Design review of a minibinder against glutaredoxin-2

A tyrosine between the two active-site cysteines marks the binding site on mitochondrial glutaredoxin-2. None of the binders described here was made or tested, and their structures and binding effects are all predictions.

Target sequence: MGNSVSTVGLSNDTAANQIQEIISDNCVVIFSKTTCPYCNMAKKLFEDMNINYTAVELDINTNGSQFQDILEQMTGGRTVPRVFVNGTFVGGATDTKRLHEEGKLLPLVHQCQVKGKTQTAM

Starting binder sequence: SFKALARRLAASMNLNELAQLILKLIRYLKVRDGDEVFYRNAREMFMALYNDPSLDLDEKRFDAEMILEYLVEQVGSEEEVRRIYNEVKAENQ

Predicted starting complex, target first:
Amino acid sequence: MGNSVSTVGLSNDTAANQIQEIISDNCVVIFSKTTCPYCNMAKKLFEDMNINYTAVELDINTNGSQFQDILEQMTGGRTVPRVFVNGTFVGGATDTKRLHEEGKLLPLVHQCQVKGKTQTAM
Amino acid sequence: SFKALARRLAASMNLNELAQLILKLIRYLKVRDGDEVFYRNAREMFMALYNDPSLDLDEKRFDAEMILEYLVEQVGSEEEVRRIYNEVKAENQ
């Protein structure tokens, strides 16, 4: 409801900047919810390829709903997962799987793995 | 492998049958695991995709096949997957 000085969430500009920092600083980012099975499908895809990814769990993050609103504006969809590789939105779970089946996903990942970007859970 | 099983089963099904199988597998997992929210979300997200007018039939089929592959792996029992598959085929005879 109201703005609070010390215990409240981020301005939209600050939240958008945080999202941009996350996707630019990490090769593979999955905006996810712990209650979403298709998020697990996307995660398993990268795990099976031995690719580290950063998962941002929107359902347990204080600003998760705000992030989801901003991701909707950025990607055209509110659903999770929202998968980013090398700073570029690649789609949801089935879109990401499609790229893999077409042999296009791994080359995208290799562009940022070679660059030395950090691949850690946040 | 469960990937191979899922592909074989999907190859023998039209899109409507594939959707029925997916929904039955979700229900099976809900009963087995008891996670009501997780499996309600799975059903709702699948139905949103299945009913999405912006996807053509080939896109819907591809997406359904990918979801089926995941679900079959989660069930992790060829016996149970085949039993549920047979229920779908019997209901569509």

The 93-residue binder laid helix 3 along target Thr35, Cys36, Pro37 and that tyrosine, Tyr38. Helix 4 spanned two target helices, one carrying Asn40, Met41 and Lys44, the other Thr94, Lys97, Arg98 and Glu101. Each mutant was built from and compared with the template, meaning the best design up to that point. All swaps were in the binder.

The first mutant combined E69K and Y70I in helix 4, where Glu69 formed a salt bridge with target Lys97 and Tyr70 rested on target Pro37, Asn40 and Met41. The pair seemed to diminish predicted affinity. No reliable complex emerged, and either repulsion from Lys97 or loss of the ring could have been responsible.

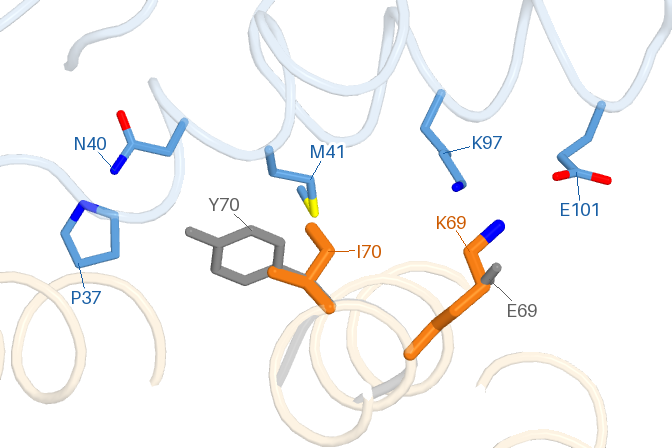
Y70I and E69K laid onto the template's pose near target Pro37, Met41 and Lys97, with old side chains gray, new ones orange and target residues blue. In every panel, a dashed line is a polar contact in that particular model; the text counts only contacts that most of the models share.

Y70V changed only the tyrosine covering target Pro37, Asn40 and Met41. Taken on its own, it appeared to disfavor binding in the model. The binder's placement became uncertain, perhaps because valine was too short to cover that patch.

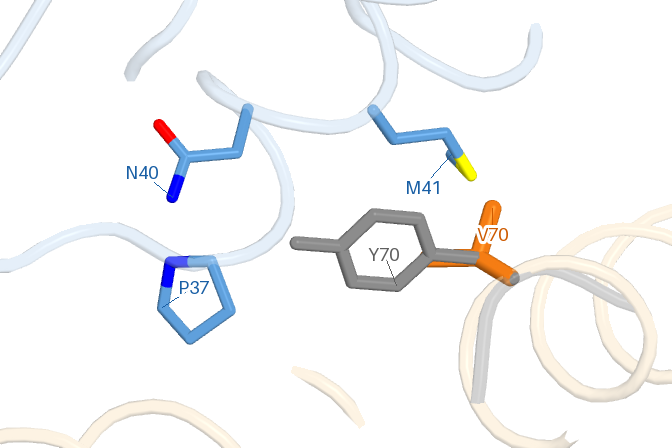
Y70V laid onto the template's pose beside target Pro37, Asn40 and Met41.

Next came N41R in helix 3, where Asn41 hydrogen-bonded to the backbone and side chain of target Thr35. Computed binding was diminished by it. The mutant found no convincing orientation, suggesting that arginine was too long for this close polar contact.

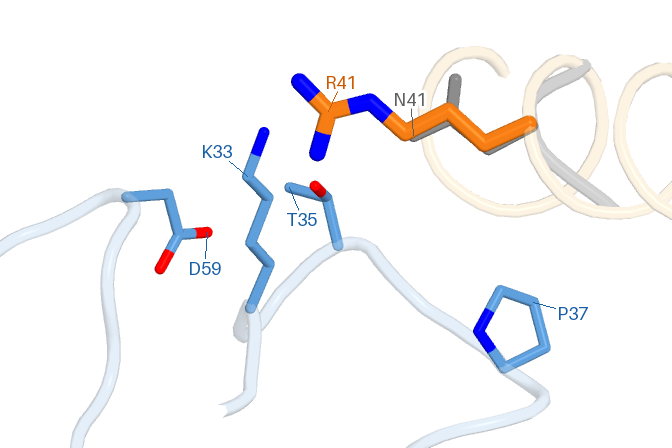
N41R laid onto the template's pose near target Lys33, Thr35, Pro37 and Asp59.

I26F and M66F were made together. Ile26, in helix 2, had no lasting target contact, while Met66 leaned on target Lys97. In this mutant the predicted interaction was greatly strengthened, and it became the template. Phe26 stayed out of the interface, but Phe66 reached target Met41, Ala93, Thr94 and Lys97. Binder Phe38 also gained target Asn40, binder Phe62 gained target Thr94, and target Tyr38 traded a hydrogen bond with the binder's Ala42 backbone for one with Asp63. A rigid ring filling the space between the target helices was a plausible cause, though the swaps were not separated.

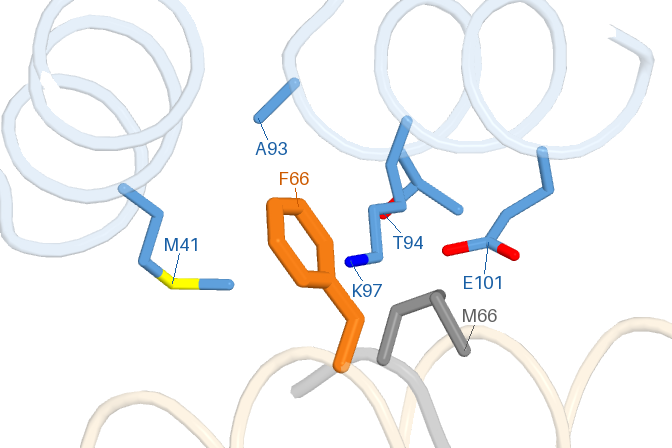
M66F among target Met41, Ala93, Thr94 and Lys97.

F46L replaced a helix 3 ring that only grazed target Tyr38. It seemed to enhance predicted affinity and was carried forward. Leu46 made no steady contact, but binder Arg7 paired with target Glu101 and binder Asn41 met target Pro37, while binder Met45 left target Cys36. Any benefit was probably indirect.

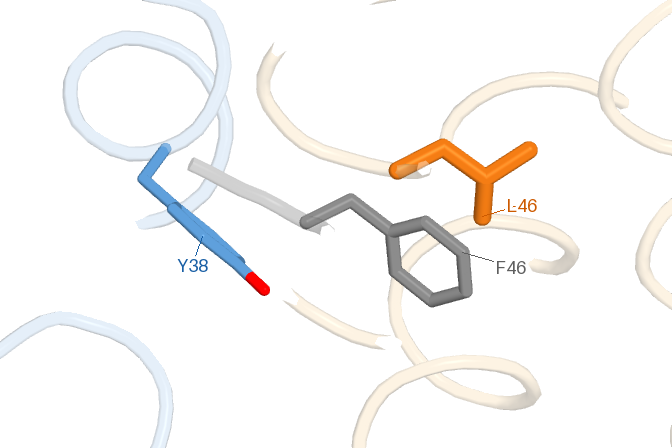
F46L beside target Tyr38.

Y70F removed the hydroxyl from Tyr70, which now lay against target Asn40, Met41 and Lys44. By itself, it appeared to disfavor modelled binding strongly. Phe70 kept all three neighbors, so the contacts did not explain the loss.

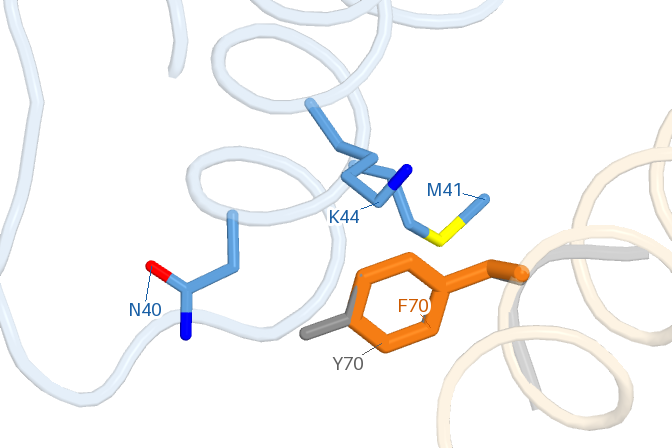
Y70F against target Asn40, Met41 and Lys44.

K3H and Q74Y were examined together. Lys3, in helix 1, formed a salt bridge with target Asp48 and sat near target Lys44, which binder Gln74 brushed. Predicted binding was sharply diminished. His3 scarcely reached Asp48 and Tyr74 held no contact, so the lost charge pair may have mattered, though neither swap was tried alone.

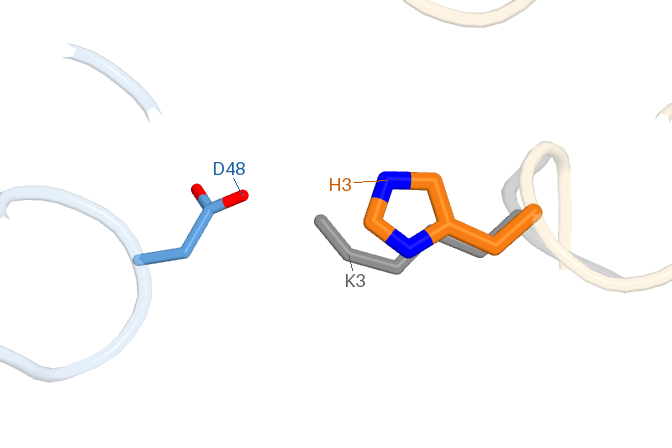
K3H near target Asp48.

M45I altered the helix 3 methionine lying over target Pro37 and Tyr38. In this mutant the computed interaction was much weakened. Ile45 touched the same two residues, but its branched side chain may have fitted them, or its own helix, less well than flexible methionine.

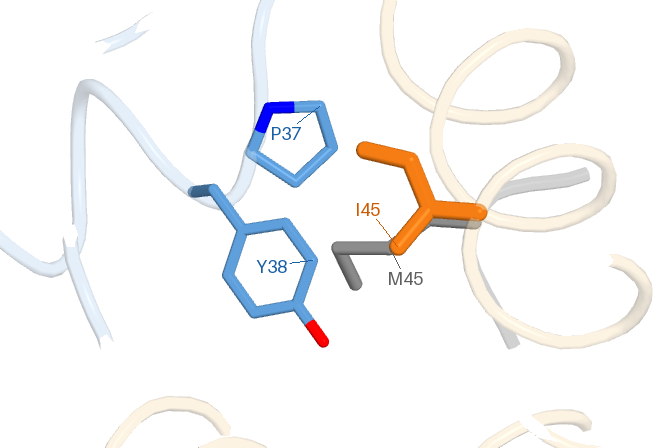
M45I over target Pro37 and Tyr38.

I67G removed a helix 4 side chain that pressed on target Met41. It seemed to diminish predicted affinity severely. No dependable binding mode remained, and glycine probably both left a cavity and loosened the helix.

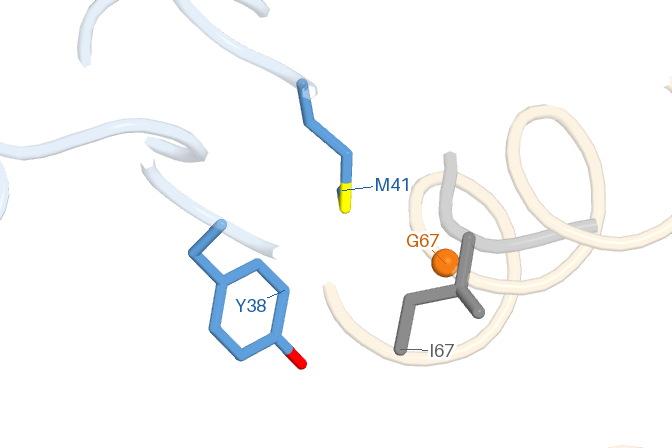
I67G near target Tyr38 and Met41.

Another mutant combined L46F, L49K and D56S. Leu49, in helix 3, skimmed target Tyr38, while Leu46 and the loop residue Asp56 had no steady partners on the target. Together the swaps appeared binding-neutral in the model, and the template stayed. Lys49 hydrogen-bonded to target Thr94 and Phe46 grazed Tyr38. The new bond may have offset the cost of reversing F46L.

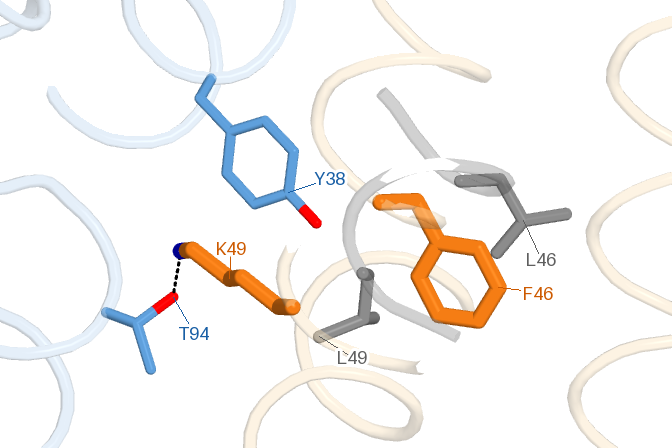
L49K and L46F near target Tyr38 and Thr94.

E69Q neutralized the glutamate paired with target Lys97. Predicted binding was greatly diminished by it. Gln69 still hydrogen-bonded to Lys97, but the salt bridge was gone, as was the one between binder Arg7 and target Glu101. The position seemed to need a negative charge as well as polarity.

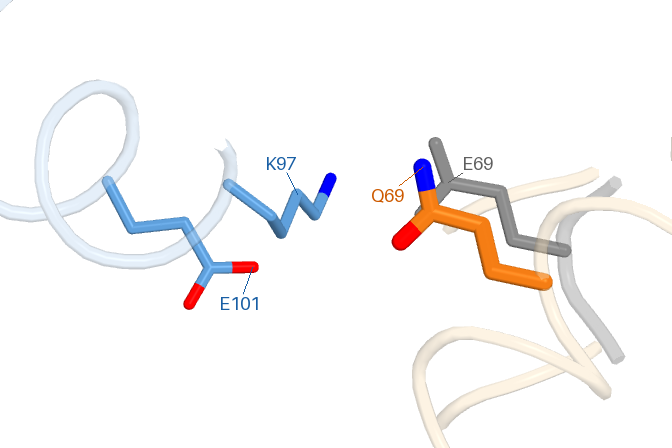
E69Q near target Lys97 and Glu101.

F62D and Y70W changed two helix 4 rings. Phe62 lay across target Thr94, Lys97, Arg98 and Glu101, and Tyr70 across target Asn40, Met41 and Lys44. The modelled interaction was much weakened, leaving no well-defined complex. Aspartate may have offered too little nonpolar surface, or tryptophan too much bulk.

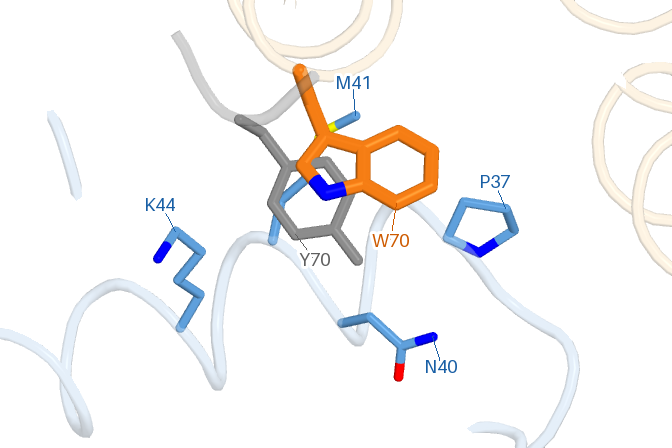
Y70W near target Pro37, Asn40, Met41 and Lys44.

F62E, F66R and Q74I replaced both rings contacting target Thr94 and Lys97, along with the glutamine at the edge of target Lys44. The set seemed to diminish predicted affinity steeply. The binder could not be placed with confidence, plausibly because charged groups now occupied its nonpolar center.

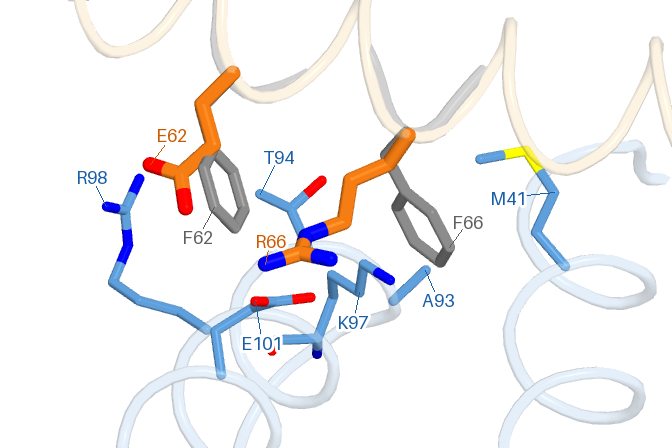
F66R and F62E laid onto the template's pose near target Met41, Thr94, Lys97 and Arg98.

N41D, M45Y and Y70S changed the binder's contacts with target Thr35, Pro37 and Tyr38 and with the patch around target Met41. Taken together, they appeared to disfavor computed binding heavily. No settled arrangement emerged. A charge beside the target backbone, crowding at position 45 or the missing ring at 70 could each have contributed.

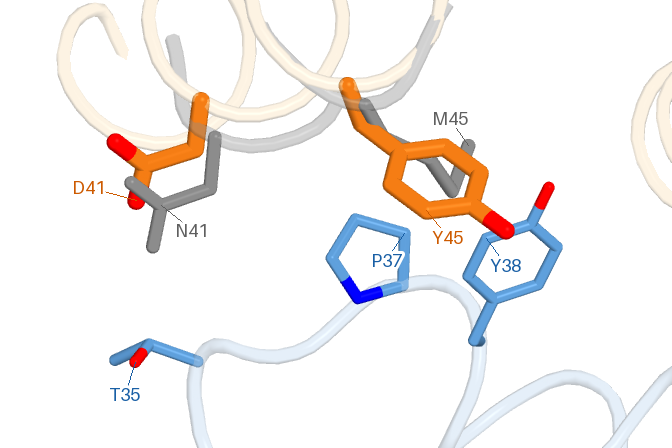
M45Y and N41D laid onto the template's pose near target Thr35, Pro37 and Tyr38.

F26I, L46F and L49K were examined as a set. Of the old residues, only Leu49 touched the target, lightly, at Tyr38. Predicted binding was enhanced, and this mutant became the template. Lys49 again hydrogen-bonded to target Thr94, and binder Phe38 and Met45 gained target Cys36, while binder Asn41 and Met45 left target Pro37. The earlier neutral triple differed only in having Phe26 and Ser56. Neither position held a target contact, so the difference may have arisen within the binder's fold.

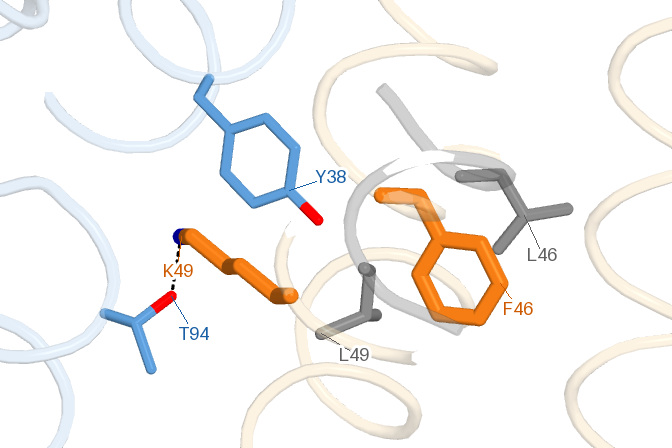
L49K and L46F beside target Tyr38 and Thr94.

N41L and F66L replaced the asparagine bonded to the backbone of target Thr35 and the ring contacting target Met41, Ala93, Thr94 and Lys97. In this mutant the predicted interaction was greatly weakened. Leu66 kept those partners and added target Tyr38. Leu41 rested on target Pro37 without the hydrogen bond, and binder Val37 and Phe38 lost target Thr35 and Cys36, respectively. Helix 3 may have lost its anchor, though a poorer fit at 66 was also possible.

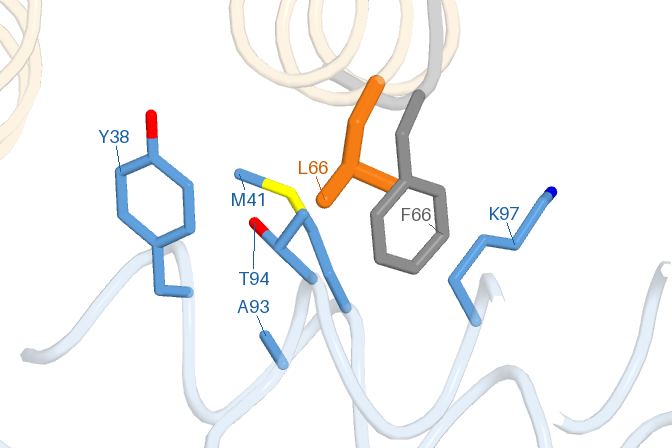
F66L among target Tyr38, Met41, Ala93, Thr94 and Lys97.

K49I, F62H and E73L changed the lysine bonded to target Thr94, the ring beside target Arg98 and the glutamate paired with target Lys44. The combination seemed to diminish predicted affinity drastically. No trustworthy complex was obtained, perhaps because two polar links were removed while a nonpolar ring became polar.

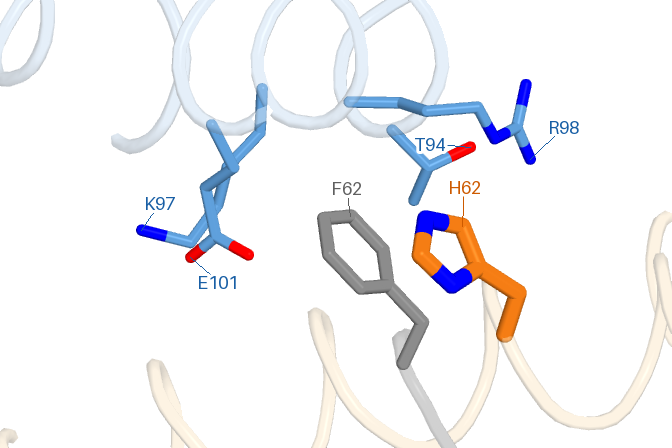
F62H near target Thr94, Lys97, Arg98 and Glu101.

The best design overall was the F26I, L46F, L49K mutant. Because two of those swaps restored starting residues, it differed from the start only by M66F and L49K. It was predicted to bind far better than the start, with a confidently modelled interface.

Final binder sequence: SFKALARRLAASMNLNELAQLILKLIRYLKVRDGDEVFYRNAREMFMAKYNDPSLDLDEKRFDAEFILEYLVEQVGSEEEVRRIYNEVKAENQ

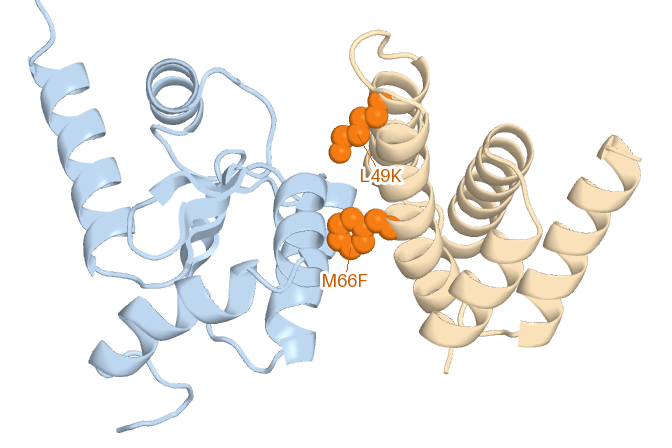
The whole final complex, with the target pale blue, the binder pale orange and side chains that differ from the start as orange spheres.

The predictions favored three aromatic residues along binder helix 4: Phe62 against target Thr94 through Glu101, Phe66 between target Met41 and Lys97, and Tyr70 over target Asn40 and Met41. The evidence was most direct for Tyr70, where valine and even phenylalanine fared worse as single swaps, whereas positions 62 and 66 changed only in combinations. Beside these rings, the models preferred nonpolar bulk at Ile67 and an acid at Glu69 facing target Lys97. Salt bridges from binder Glu73 to target Lys44 and from binder Lys3 to target Asp48 also looked worth keeping, on less direct evidence. Binder Asp63, which hydrogen-bonded to target Tyr38 and Thr94, was never varied.

On binder helix 3, the predictions favored a small neutral amide at Asn41 for the backbone of target Thr35, an unbranched Met45 against target Cys36 and Tyr38, and, more tentatively, Lys49 reaching target Thr94. They disfavored designs that shrank the aromatic residues or replaced them with charges, put glycine at 67, or gave up the salt bridges and the hydrogen bond to target Thr35.